Researcher: The target is a DUF192 domain-containing protein from Bacillales: MNRVKTKLIYIISGNRETRLTVQVADTQEKIEKGLMLIEKLPENEGMLFVFSRKIFGGFWMKDTVIPLSIAFLDSDGEILNILDMEPCKGDECPIYYPKCFYRYAIEVNIGWFEKNQIKEGDYVKFN

The starting nanobody, numbered sequentially along its chain, is: QVQLQESGGGLVQAGGSLRLSCAASGRDDPFPIMGWYRQAPGKEREFVATITFFGDTDYADSVKGRFTISRDNAKNTVYLQMNSLKPEDTAVYYCAADYPVVVGDGYYSDDDYEYWGQGTQVTVSS

Modeller: All structures and outcomes here come from computational predictions of the interface, not from measurements.

Researcher: What do the binder changes V101N and D105H, both in CDR3, do?

Modeller: They are predicted to impair binding, so the starting design remains the incumbent. Binder V101 rests against target I95, while binder D105 has no steady partner. The candidate has no reliable pose. Losing a hydrophobic contact may matter, but the two effects cannot be separated.

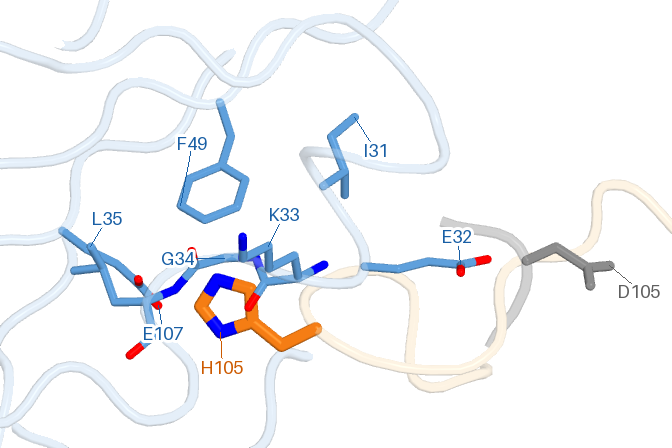
Binder change D105H is overlaid on the earlier pose near target I31, E32 and K33, with the old side chain gray, the new one orange and target residues blue. Only one of the repeated predictions is pictured each time, with dashes for its possible hydrogen bonds; only those that persist from model to model count as bonds in the text.

Researcher: How about D56E in CDR2 with P100S in CDR3?

Modeller: That candidate ranks far lower and is dropped. Binder D56 touches target C100 and F101, hydrogen-bonding to the latter's backbone. Binder P100 lies against target F56, G57 and Y97, and its backbone bonds to target G58 and Y97. Either change could disturb this fit, but the new contacts are uncertain.

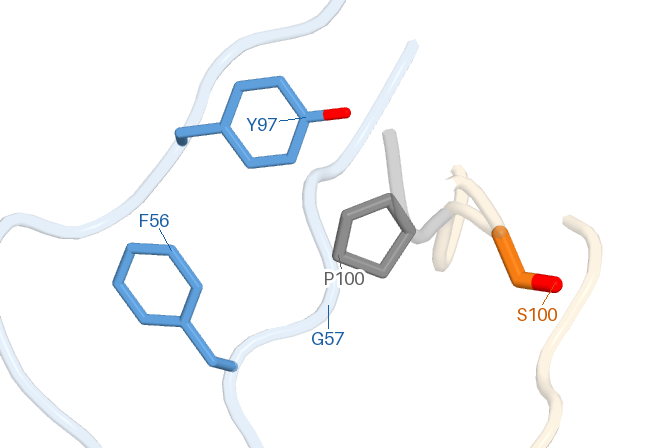
Binder change P100S is shown with target F56, G57 and Y97.

Researcher: And P100D with Y107N, both in CDR3?

Modeller: Predicted binding is much weaker, and neither is kept. Binder Y107 contacts target Q28, I31 and F51, so two rings that supply packing give way to small polar groups. Where those groups settle is unclear.

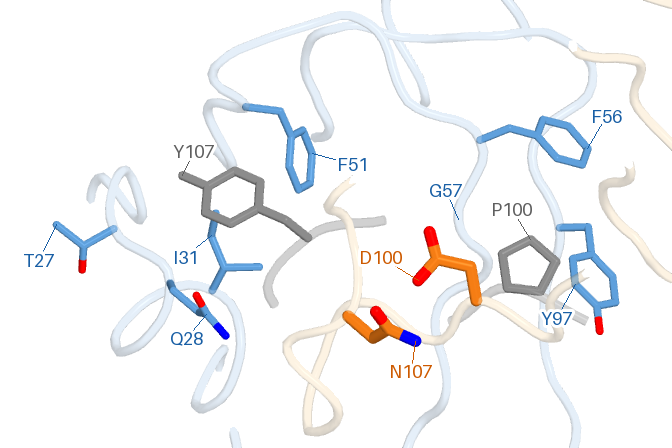
Binder changes P100D and Y107N appear with target Q28, I31, F51, F56 and Y97.

Researcher: What does P32I do in CDR1?

Modeller: It comes out far behind in the prediction, so the incumbent stays. Binder P32 sits against target Y97, and the candidate cannot be placed with confidence. Isoleucine is also nonpolar, so the difficulty may be shape or backbone geometry in this setting.

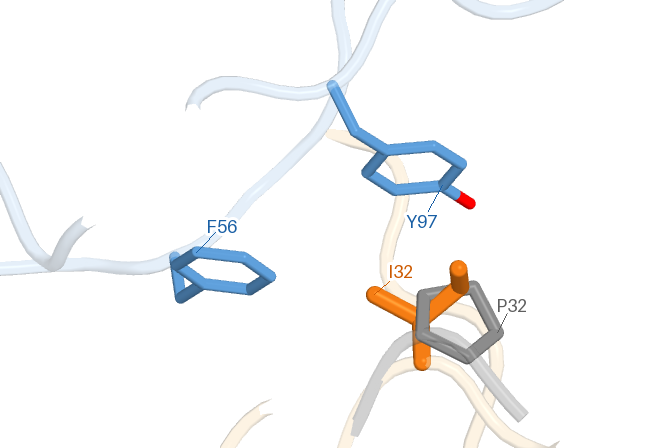
Binder change P32I is shown beside target F56 and Y97.

Researcher: And next door, I33L?

Modeller: Predicted binding is essentially unchanged, and binder I33 stays. Both side chains touch target F56 and F101, suggesting that this aromatic patch accepts either hydrophobic shape.

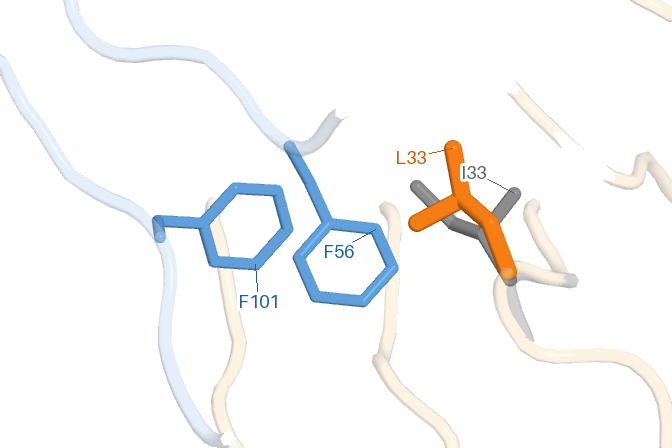
Binder change I33L appears with target F56 and F101.

Researcher: What about P100I alone?

Modeller: It is predicted to diminish binding sharply and is set aside. No dependable pose replaces the proline's fit against target F56, G57 and Y97. Hydrophobicity alone seems insufficient here.

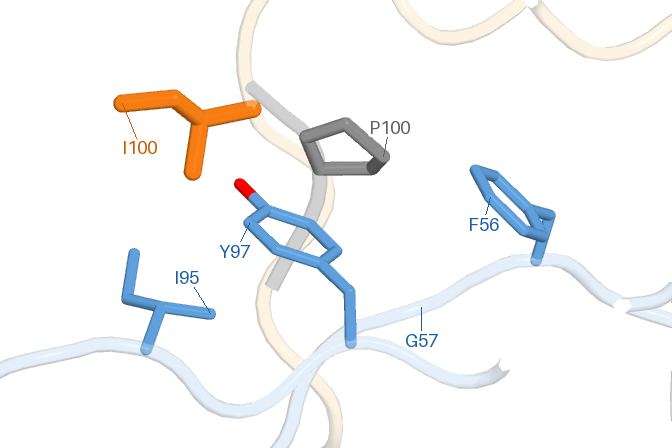
Binder change P100I is shown among target F56, G57, I95 and Y97.

Researcher: What happens with Y107N and S109L in CDR3?

Modeller: The pair is predicted to improve binding and forms the new incumbent. Binder N107 gives up the tyrosine's contacts, but neighbouring Y108 now lies against target Q28 and F51 and hydrogen-bonds to that glutamine. Binder position 109, previously unengaged, gains a hydrogen bond from its backbone to target R53. The loop appears to rearrange so that one tyrosine stands in for another, though neither change can be credited alone.

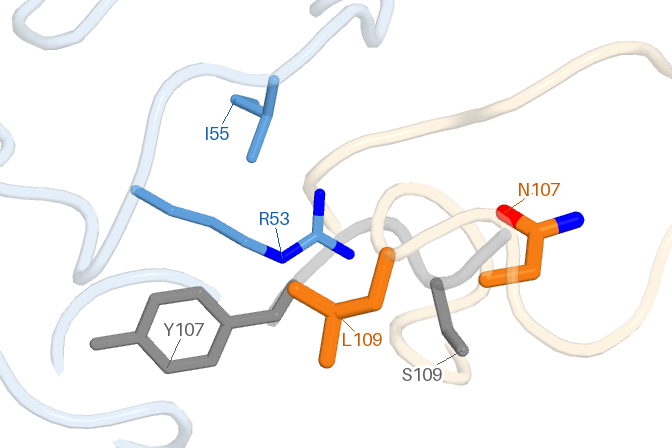
Binder changes Y107N and S109L appear near target R53 and I55, with the earlier binder overlaid on the candidate's pose.

Researcher: How does T52N in CDR2 fare on that incumbent?

Modeller: It ranks lower and is not adopted. Asparagine keeps the threonine's contacts with target F56 and F101 and adds a hydrogen bond to the target K99 backbone. Binder T50 also reaches target F101, and the binder V103 backbone bonds to target W60. However, binder D58 leaves target F101, and binder L109 loses its bond to target R53. These losses may outweigh the gains.

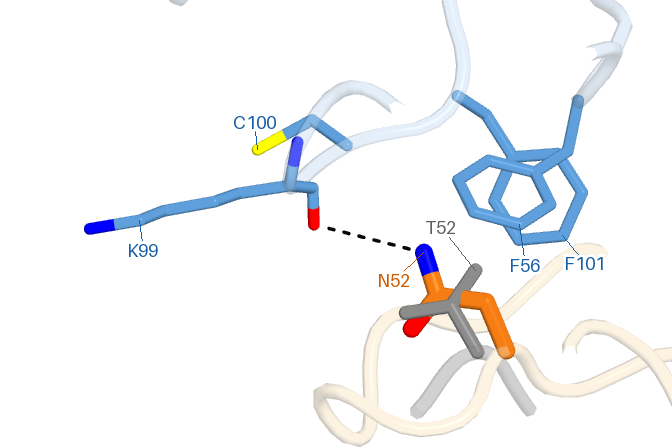
Binder change T52N is shown with target F56, K99, C100 and F101.

Researcher: And P32I in this background?

Modeller: Predicted binding is far weaker, so the proline stays. Here it touches both target F56 and Y97. With no trustworthy pose for the isoleucine, the contacts cannot say what goes amiss.

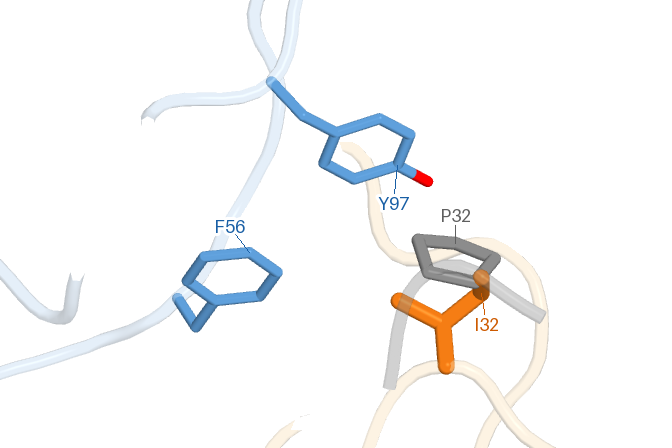
Binder change P32I appears beside target F56 and Y97.

Researcher: What about T52N with F54Y, both in CDR2?

Modeller: This candidate comes out behind in the prediction and is dropped. Binder N52 bonds to the target K99 backbone but loses target F101. Binder F54 touches target P98 and K99, whereas the more polar tyrosine keeps only the lysine. The hydrogen bonds from binder Y108 to target Q28 and binder L109 to target R53 also vanish, so the cost may extend to CDR3.

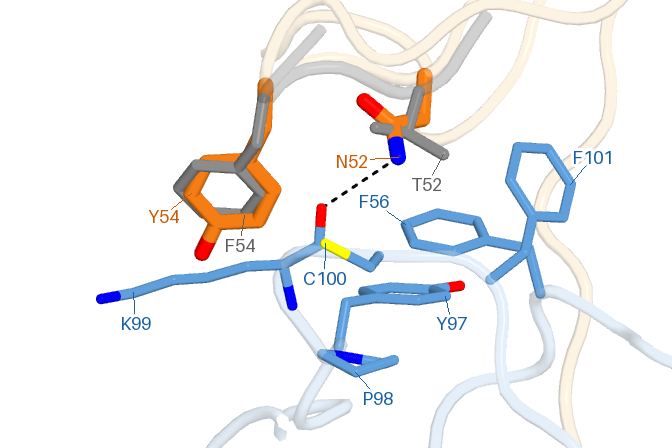
Binder changes T52N and F54Y are shown with target F56, P98, K99 and F101.

Researcher: What does V101N do by itself?

Modeller: It is predicted to impair binding severely, leaving the incumbent in place. Binder V101 meets target I95, and a polar amide is probably a poor partner for that hydrocarbon side chain, although no reliable pose shows this.

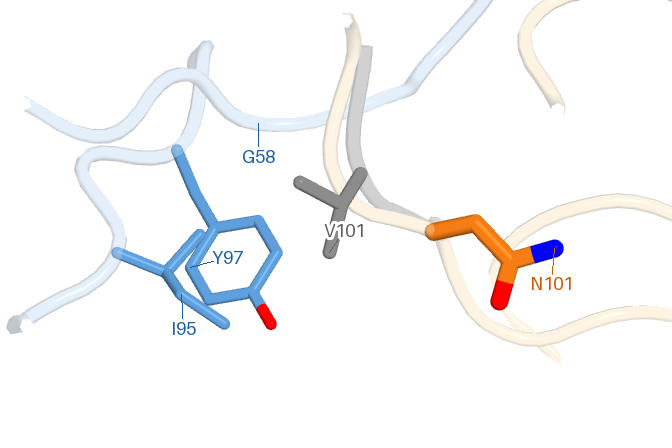
Binder change V101N appears with target G58, I95 and Y97.

Researcher: And P100T?

Modeller: It ranks much lower and is discarded. The candidate's placement is uncertain, but threonine lacks the ring that may hold the binder backbone in position against target G58 and Y97.

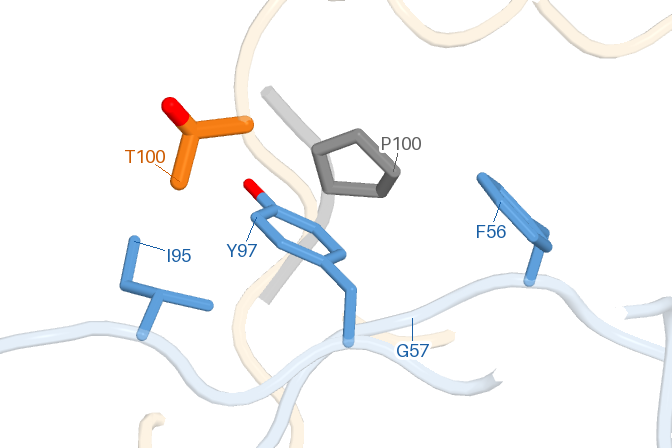
Binder change P100T is shown with target F56, G57, I95 and Y97.

Researcher: How about F54Y with P100E?

Modeller: Together they are predicted to diminish binding greatly, and neither is kept. They alter both the CDR2 contact with target P98 and K99 and the CDR3 contact with target F56, G57 and Y97. No clear pose emerges to apportion the loss.

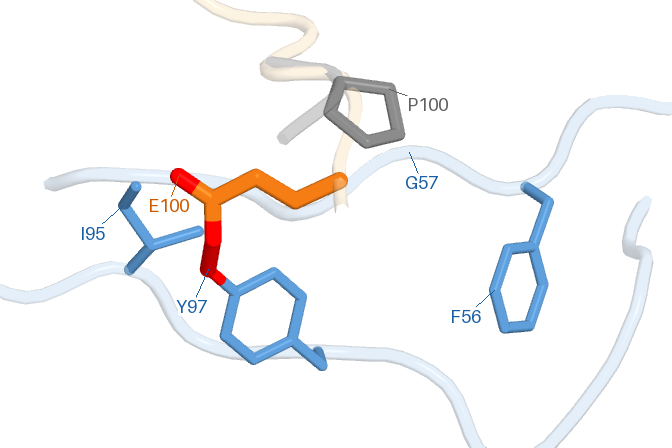
Binder change P100E appears among target F56, G57, I95 and Y97.

Researcher: How about P32I with P100E?

Modeller: This pair is predicted to boost binding, and the candidate becomes the incumbent. Binder I32 keeps the proline's contacts with target F56 and Y97. Binder E100 gives up its predecessor's contacts and lies against target I95, which binder V101 releases. Binder F54 trades target P98 for F56 and Y97, binder D58 gains a salt bridge to target K54, and binder I33 loses target F101.

P32I alone ranks far lower, as does P100E with F54Y, so the two changes appear to depend on each other. Both prolines touch the same target rings, and replacing them together may let the loops settle differently.

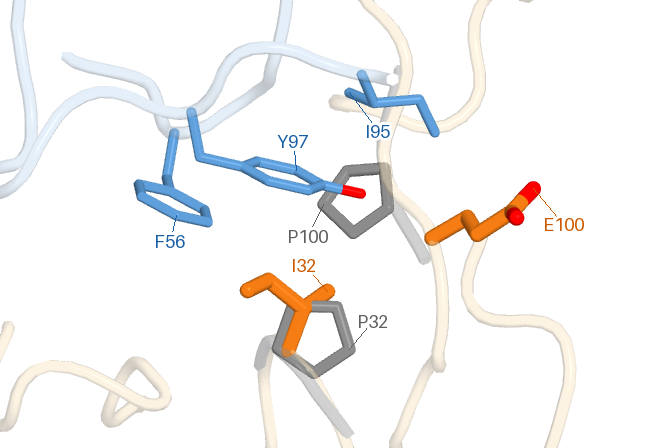
Binder changes P32I and P100E are shown with target F56, I95 and Y97, with the earlier binder overlaid on the candidate's pose.

Researcher: What does T52N do in this background?

Modeller: Predicted binding is stronger, and the change is carried forward. Binder N52 retains target F56 and F101 and adds the bond to the target K99 backbone, while binder I33 and T50 both gain contact with target F101. The same hydrogen bond appears in the lower-ranking T52N candidates, so its value probably depends on the surrounding packing.

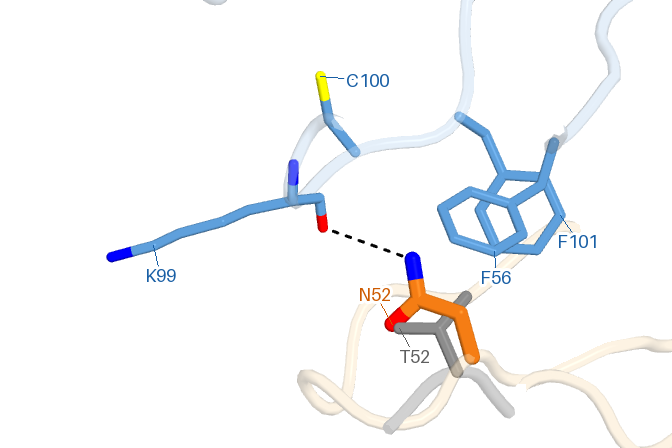
Binder change T52N appears with target F56, K99, C100 and F101.

Researcher: And D56Y in CDR2 with G106Q in CDR3?

Modeller: That candidate ranks lower, so the incumbent stands. Binder Y56 touches target K99 as well as C100 and F101, but lacks the aspartate's hydrogen bond to the target F101 backbone. Binder G106 only grazes target Q28, and glutamine merely brushes target Q28 and E32. The lost bond is a plausible cause, though it is not isolated.

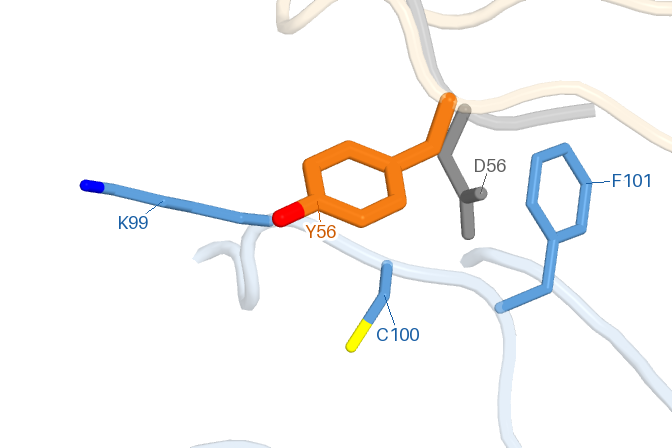
Binder change D56Y is shown beside target K99, C100 and F101.

Researcher: Which design is best overall?

Modeller: The one carrying P32I, T52N, P100E, Y107N and S109L ranks far higher than the start and has a confidently predicted interface: QVQLQESGGGLVQAGGSLRLSCAASGRDDPFIIMGWYRQAPGKEREFVATINFFGDTDYADSVKGRFTISRDNAKNTVYLQMNSLKPEDTAVYYCAADYEVVVGDGNYLDDDYEYWGQGTQVTVSS

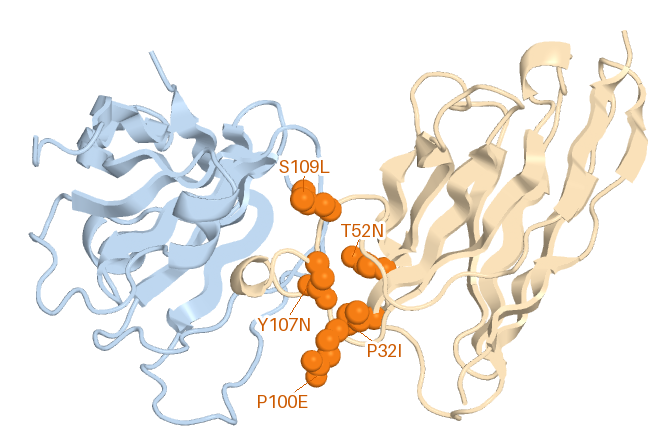
The whole final complex shows the target in pale blue and the binder in pale orange, with side chains that differ from the start as orange spheres.

Researcher: What does this target want from a binder?

Modeller: The predictions favor hydrophobic cover for target F56, Y97 and F101, supplied by binder I32 and I33, with leucine tolerated at 33 in the starting design. In CDR2 they favor short polar groups: binder N52 and D56 bond to the target backbone, and binder D58 pairs with target K54. Binder F54 adds a ring against target K99.

In CDR3 they favor a run of valines, which appears to have slid by one residue. Binder V101 now makes the backbone bonds to target G58 and Y97, binder V102 covers target W60 and I95, and binder V103 meets target F51, G57 and F59 while bonding to G58. Further along, binder Y108 offers an aromatic ring to target F51 and I55 and a hydrogen bond to Q28, and binder D110 pairs with target R53.

The predictions argue against asparagine at binder 101 and against replacing the proline at binder 32 or 100 alone. Tyrosine at binder 54 or 56 also looks unfavorable, though only paired changes support that. Above all, they favor judging each change in context, since an added hydrogen bond seems to help only when the rest of the interface accommodates it.